Side-chain preferences of a nanobody modelled against L-dopachrome isomerase

The target is L-dopachrome isomerase from Hexapoda, with the sequence: MPHFRIETNLPRTKVPQDFVSKAIPVLAKALGKPEQYCVVSVVPDLLMSFGGSTEPCAIANLMSIGSLGVEQNKKHAKVLFELVEKELGVPSDRMYITFQDEPTGNVGFKGTTFHAIFG

The starting nanobody, numbered sequentially along its chain like the target, is: DVQLVESGGGLVQPGGSLRLSCAASGRTFSIYMYGWFRQAPGKEREFVVAIVKDFSIYDAVSLEGRFTISRDNAKNTVYLQINSLRPEDTAVYYCASTTRPRVLGITFPSEWDYWGQGTLVTVSS

Here is the predicted structure of the unmutated complex.
């Protein structure tokens, strides 16, 4: 159910081919969700400025059905900022991560919503 | 107020099959979800599969088609069918349940309210 989406001004050639597969187990462990329901995506080559600078930067979103909250997001942020800086080279002070907690009715799957499964 | 009792563990040959049972008793009407976890020697308890209503929720291990969860509501029993057993499947298998309508970290053992005592599955080398 979770999706970690990263938008960045990094050129495509600077995004490792295996980044999205490496990120899946990190995301699953952080959120307590099975890996097969986790999605990671990267959108490179964007026109982007952070604080007036075009040095490497990013904006990301973590959507999840639950497993989010004020204290939980602090732990997720630590893990995800470290992952992105290590693997993509975007410094933690040149990126934002937004956290989006969705109810089961707002996430579709297999032609229905997770509300049909979880209520 | 919910009791879970696993059965069906034992010694099996590689390539064999086993069906584990989890009989629920007590306030079974309040049970929202059932799950199976396992703990191999020297390892942490890991999520295998869960079922809510008729929907199965599985990990990569379960996705390989060797593990199937099912339930019999009339008997308040859930089953774990394990096929093509391998030595690495040797573990204590635990049945778990929760009464919460939404489980916020399904693979986290701490998110599950009730646990059985476990049943040992040994796959000989």
């Amino acid at each position: 159910m979770p999706h970690f989406r990263i938008e960045t001004n990094l050129p495509r050639t600077k995004v490792p081919q295996d980044f999205v597969s490496k990120a899946i187990p990190v995301l699953a462990k952080a959120l307590g969700k099975p890996e097969q329901y986790c999605v990671v995506s990267v959108v490179p080559d964007l026109l982007m400025s952070f604080g007036g600078s075009t040095e490497p930067c990013a904006i990301a979103n973590l959507m999840s059905i639950g497993s989010l909250g004020v204290e939980q997001n602090k732990k997720h942020a630590k893990v995800l900022f470290e992952l992105v800086e290590k693997e993509l080279g975007v410094p933690s002070d040149r990126m934002y991560i937004t956290f989006q907690d969705e109810p089961t009715g707002n996430v579709g799957f297999k032609g229905t919503t997770f509300h049909a499964i979880f209520g | 107020d919910v009791q879970l009792v696993e059965s069906g563990g034992g010694l099996v040959q590689p390539g064999g099959s086993l069906r584990l049972s989890c009989a629920a008793s007590g306030r079974t009407f309040s049970i929202y979800m059932y799950g199976w976890f396992r703990q191999a020697p020297g390892k942490e308890r890991e999520f295998v599969v869960a079922i809510v209503k008729d929907f199965s929720i599985y990990d990569a291990v379960s996705l390989e088609g060797r593990f199937t969860i099912s339930r019999d509501n009339a008997k308040n029993t859930v089953y774990l069918q394990i096929n093509s057993l391998r030595p690495e499947d040797t573990a204590v298998y635990y049945c778990a349940s929760t009464t919460r309508p939404r489980v916020l970290g399904i693979t986290f053992p701490s998110e599950w309210d009730y646990w059985g005592q476990g049943t040992l599955v040994t796959v000989s080398s």

All structures and binding outcomes described here come from computation rather than experiment.

The first candidate, F55M+S56F+P101L+F108Y, is predicted to disfavor complex formation relative to the starting design, which is kept. In CDR2, F55 lies against target F109 and I117, whereas methionine finds no stable partner. The new F56 reaches both residues, along with Y37 and F118. In CDR3, L101 only grazes target F118, as proline did, and Y108 adds a hydrogen bond to the target's A30 backbone. These gains may not make up for losing the ring at 55.

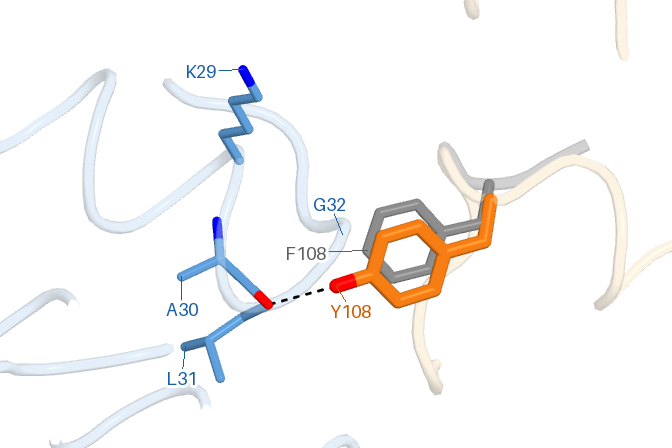
F108Y beside target K29, A30, L31 and G32, with the old side chain in gray, the new one in orange and target residues in blue. Each close-up shows one of several predicted models, with close polar atoms joined by dashes; the text goes by what most predictions agree on, which may be fewer bonds.

The CDR3 pair T107D+F108R greatly weakens predicted binding and is discarded. No reliable complex is obtained. In the starting design, T107 hydrogen-bonds to the backbone of target G32 and rests against G32 to P34, while F108 covers L31 and G32. Charged groups are costly to remove from water and plausibly suit this close-fitting site poorly.

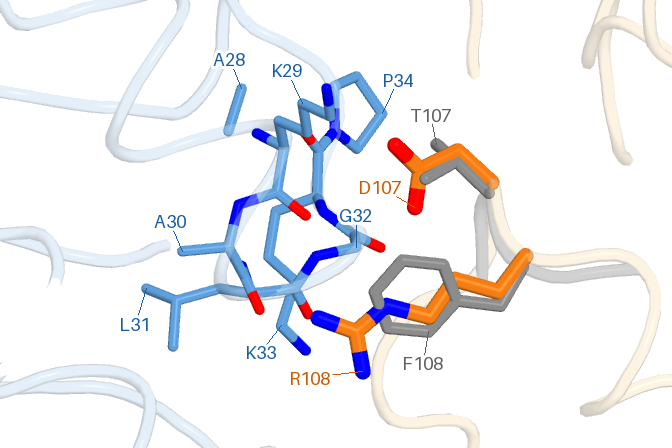
T107D+F108R laid onto the earlier pose, beside target A28 to P34.

With K53R+I57M+V103I+L104F, predicted binding goes up, and this becomes the best design so far. R53 hydrogen-bonds to the backbone of target I117, which lysine only brushed. M57 trades target P34 for Y37 while keeping F118, and framework residue F47 picks up P34. F104 extends the leucine's contact with target G66 to I65, whereas I103 loses the valine's faint contact with K33. The added hydrogen bond and broader ring could both contribute.

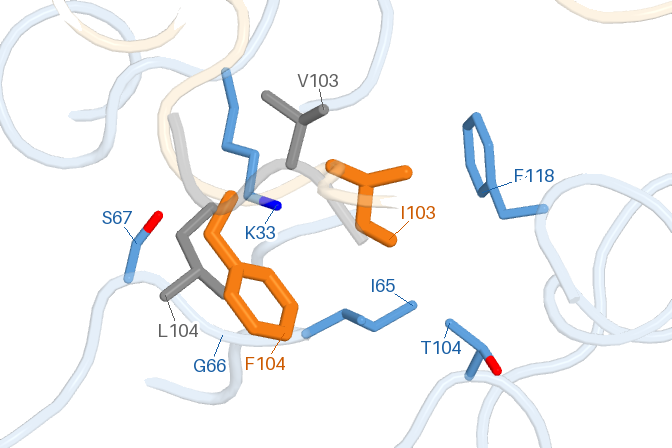
L104F and V103I with target K33, I65, G66, S67, T104 and F118.

F55G+Y58D+F104R+I106V is expected to be a much poorer binder than the best design so far and is dropped. Its placement on the target is uncertain. Glycine removes the ring that lay on target Y37, F109 and I117, and arginine puts a charge where F104 met I65 and G66. These losses seem more serious than replacing the lightly engaged Y58, or I106, which bonds to target G32 through its backbone.

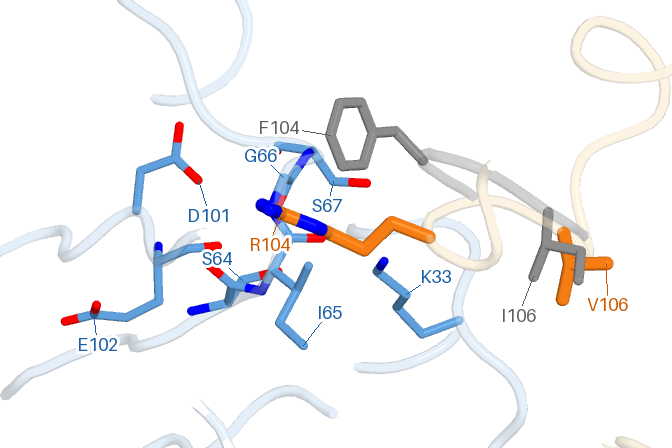
F104R and I106V laid onto the earlier pose, near target K33, S64 to S67, D101 and E102.

The P101R+W112Y variant is predicted to bind more strongly, and both CDR3 substitutions are carried forward. Neither original residue holds a steady contact; Y112 still has none, and R101 only skims the target's terminal G119. Elsewhere, F55 gains target F114 and F118, while R53 loses its bond to I117. Replacing a rigid proline may let the loops settle differently, but the direct contacts do not explain the gain.

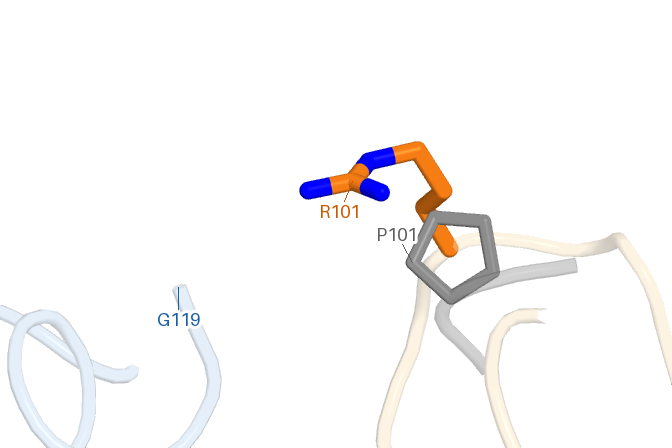
P101R beside target G119.

Relative to the best design so far, F29S+R100K is predicted to disfavor complex formation strongly, and it is set aside. No dependable pose emerges, although neither F29 in CDR1 nor R100 in CDR3 had a lasting target contact. The contacts therefore offer no explanation; one or both residues may support the shape of the binding loops.

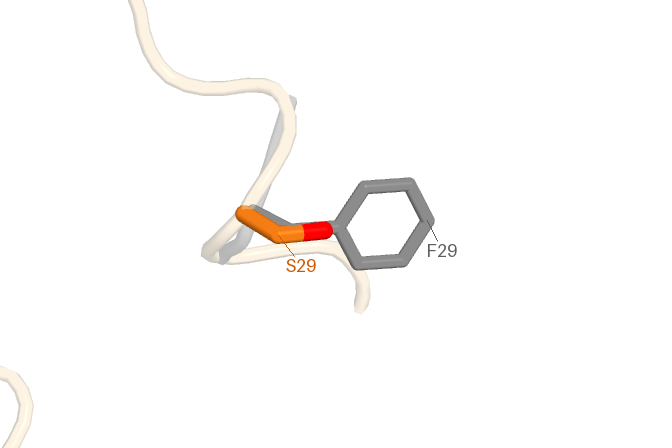
F29S laid onto the earlier pose, with no target residue close enough to be drawn.

Y32W+I103D strengthens predicted binding and becomes the best design so far. In CDR1, Y32 had only marginal contact with target F118 and G119, whereas the larger tryptophan rests on F118 and hydrogen-bonds to its backbone. Position 103 gives up the contact isoleucine had by now made with F118 and forms backbone hydrogen bonds with target S67. Its neighbor F104 leaves G66 and gains target T104 and F118. The benefit may come from enclosing F118 while securing CDR3 at S67.

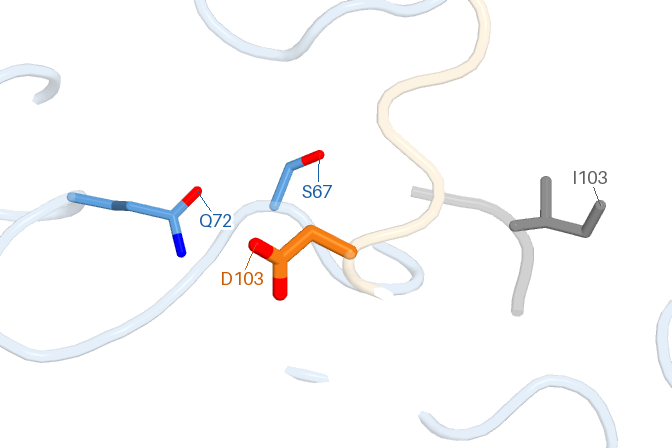
I103D near target S67 and Q72, with the old binder laid onto the new pose.

With R53L+F108S, predicted binding falls sharply, and the pair is rejected. The complex cannot be modelled with confidence. R53 had been hydrogen-bonding to the backbone of target A116 and touching G119, and leucine has no side-chain donor to replace it. Serine offers little of the surface that F108 laid over target L31 and G32. Either loss could be responsible.

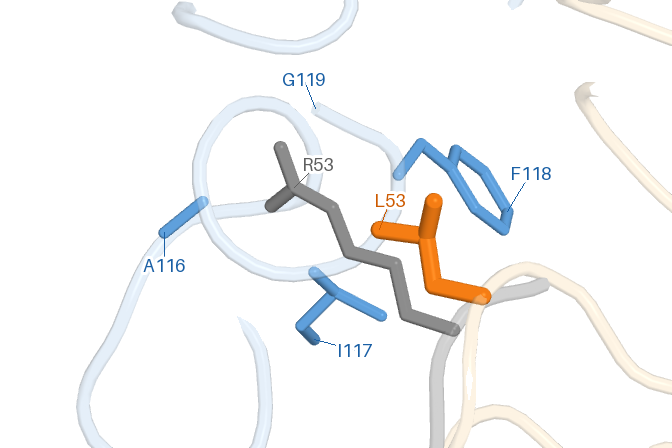
R53L laid onto the earlier pose, beside target A116 to G119.

Y58P+D103I is modelled as a poorer binder than the best design so far, which stands. P58 touches target Q36 and Y37 but loses the backbone hydrogen bond to Q36, although binder D59 now makes one. Restoring I103 removes the bonds to target S67. W32 also loses its bond to F118, and F55 leaves Y37 and F109, so new contacts from M57 and V61 to target P34 and E35 appear insufficient.

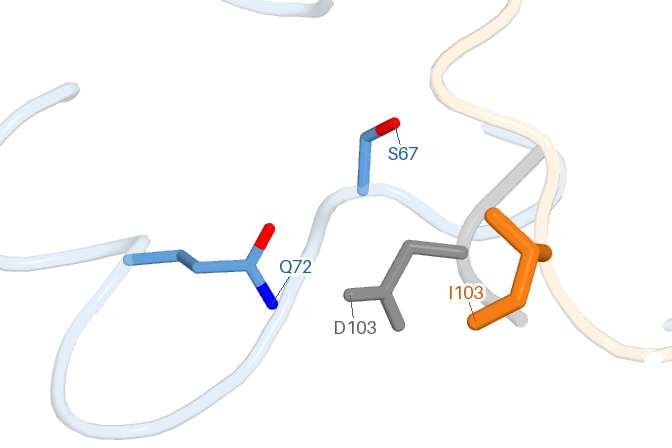
D103I near target S67 and Q72.

The D103S+F108Y variant is predicted to bind less strongly and is not retained. Y108 keeps the contact with target L31 and G32 and adds hydrogen bonds to the K29 and A30 backbone, while R53 gains F118 and F104 regains G66. However, S103 does not engage target S67, and the bond from W32 to F118 disappears. As in the first candidate, the tyrosine's extra bonding does not seem to offset losses elsewhere.

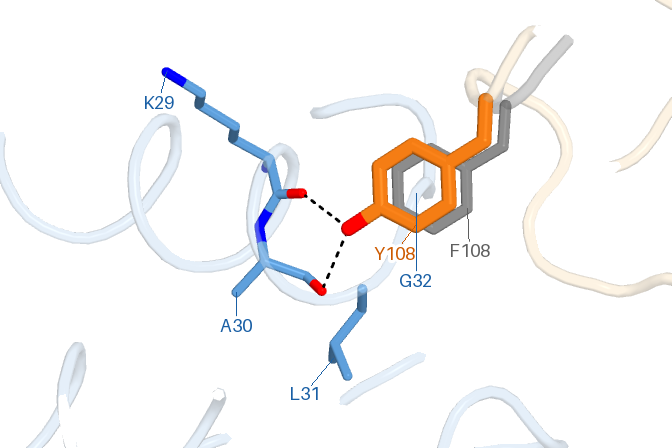
F108Y beside target K29, A30, L31 and G32.

Against the best design so far, W32M+Y58T is expected to disfavor complex formation, so neither substitution is kept. T58 preserves the backbone bond to target Q36, and binder D59 gains E35. M32, which lacks both the ring and its NH donor, loses the tryptophan's hold on target F118, and F55 slips off F114. This points toward position 32, though the pair is not separated.

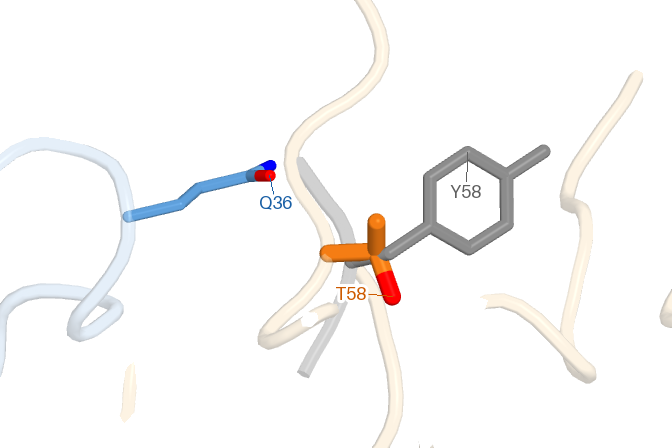
Y58T beside target Q36.

R53E+F108E markedly weakens predicted binding and is discarded. It yields no credible pose. Glutamate cannot donate the arginine's hydrogen bond to target A116 and may be repelled by the chain-end carboxylate of G119. At 108, it brings a charge to the nonpolar contact with target L31.

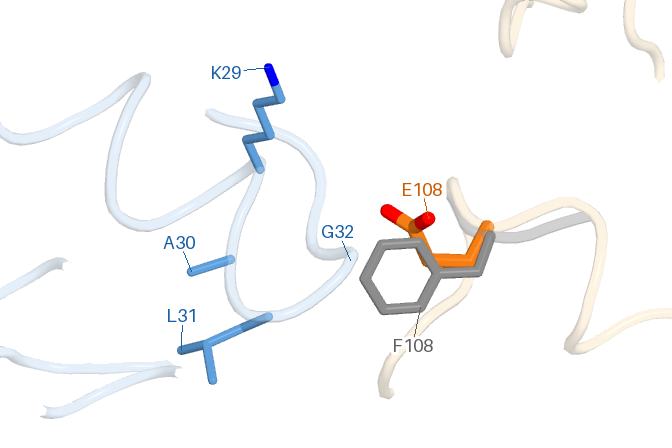
F108E laid onto the earlier pose, beside target K29 to G32.

With V52L+Y58D+D103G+F104Y, predicted binding drops steeply, and the best design so far is unchanged. Much of the interface survives. L52 still touches target F118, and G103 keeps the S67 bonds, so these do not require aspartate. Y104 retains the phenylalanine's contacts and adds a hydrogen bond to target G119, against which R101 now rests. However, D58 loses Q36, W32 loses its bond to F118, and F55 loses F114. These changes only partly explain so large a decline.

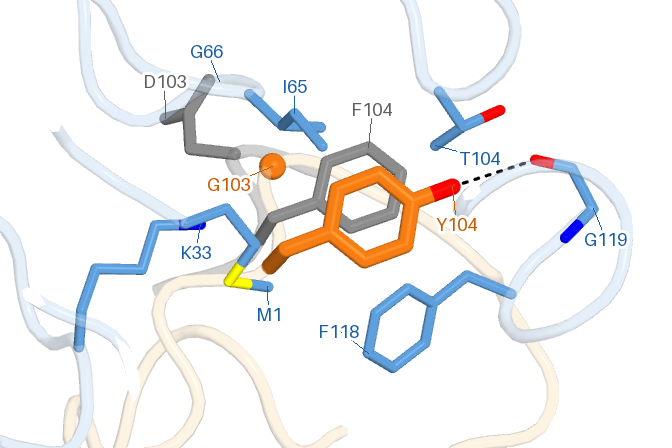
F104Y and D103G with target M1, K33, I65, G66, T104, F118 and G119.

S56L+D103S+F104L+T107H is predicted to be a far poorer binder and is also dropped. No trustworthy arrangement is found. S56 had a backbone bond to target Y37, and D103 was bonded to S67. Leucine shrinks the side chain that spanned target I65, T104 and F118, and histidine may be too bulky for the threonine's place against G32 to P34.

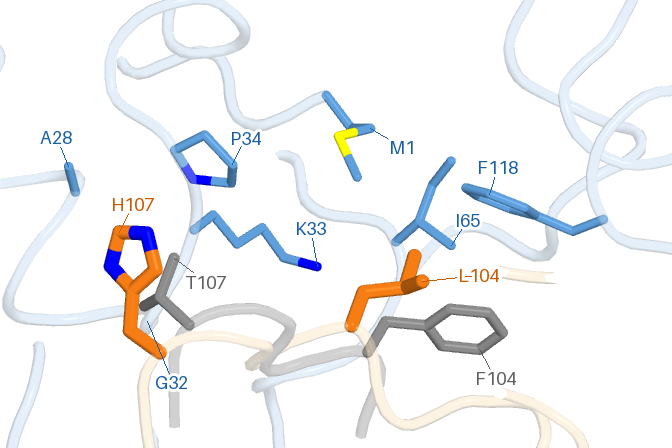
F104L and T107H with target M1, A28, G32 to P34, I65 and F118.

The R53F+F55L+M57Y+D103N variant is expected to bind much less strongly and is not adopted. N103 preserves the bonds to target S67, Y57 adds P34, and V61 reaches E35. F53 touches target F118 but loses the arginine's bond to A116. L55 keeps only I117 from a patch that also included Y37, F109, F114 and F118, which suggests that a smaller, aliphatic side chain cannot span it.

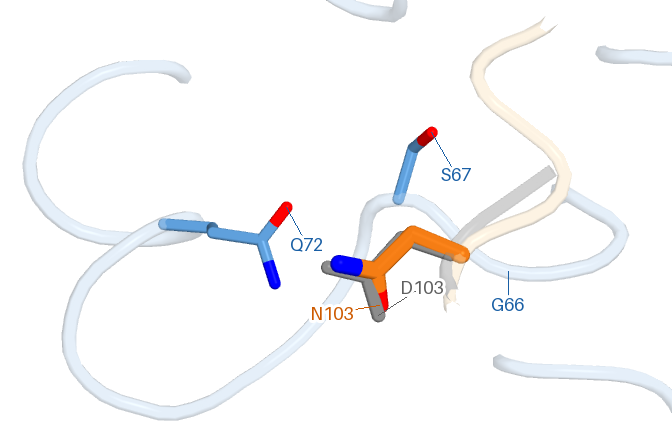
D103N near target G66, S67 and Q72.

The best design overall carries Y32W+K53R+I57M+P101R+V103D+L104F+W112Y. It has a confidently modelled interface and is predicted to bind far better than the starting nanobody.

Its sequence is: DVQLVESGGGLVQPGGSLRLSCAASGRTFSIWMYGWFRQAPGKEREFVVAIVRDFSMYDAVSLEGRFTISRDNAKNTVYLQINSLRPEDTAVYYCASTTRRRDFGITFPSEYDYWGQGTLVTVSS

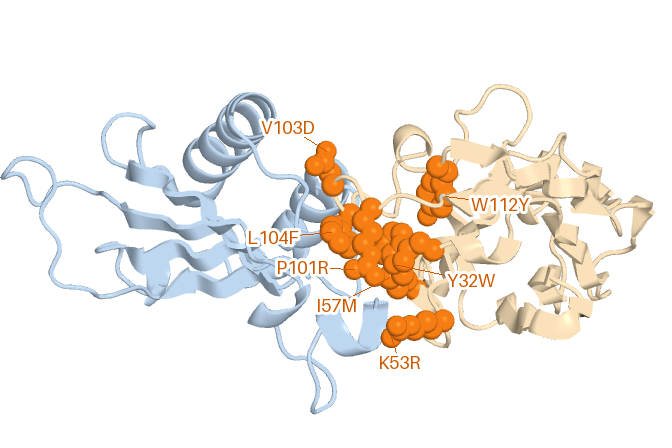
The final complex, with the target in pale blue, the binder in pale orange and side chains that differ from the start as orange spheres.

The predictions favor a binder that surrounds the target's C-terminal F118 with aromatic and nonpolar side chains, here W32, V52, F55, M57 and F104. Position 55 appears to need a ring broad enough to reach from target Y37 to F109 and I117, and position 32 suits a ring that also donates a hydrogen bond. Arginines at 53 and 101 supply donors for the backbone of target A116, F118 and G119.

Backbone hydrogen bonds provide further anchors, linking binder 56 and 58 to target Y37 and Q36, 103 to S67, and 106 and 107 to G32. Beside these, the models favor a compact threonine at 107 and phenylalanine at 108 over target L31. Aspartate is the preferred residue at 103, although glycine and asparagine keep its bonds.

The predictions argue against charges at 107 and 108, against losing the rings at 32, 55, 104 or 108, and against replacing R53 with a nonpolar or acidic residue. They also counsel care with binder F29 and R100, despite their lack of target contact. Because every candidate combines substitutions, these preferences are inferences about individual positions.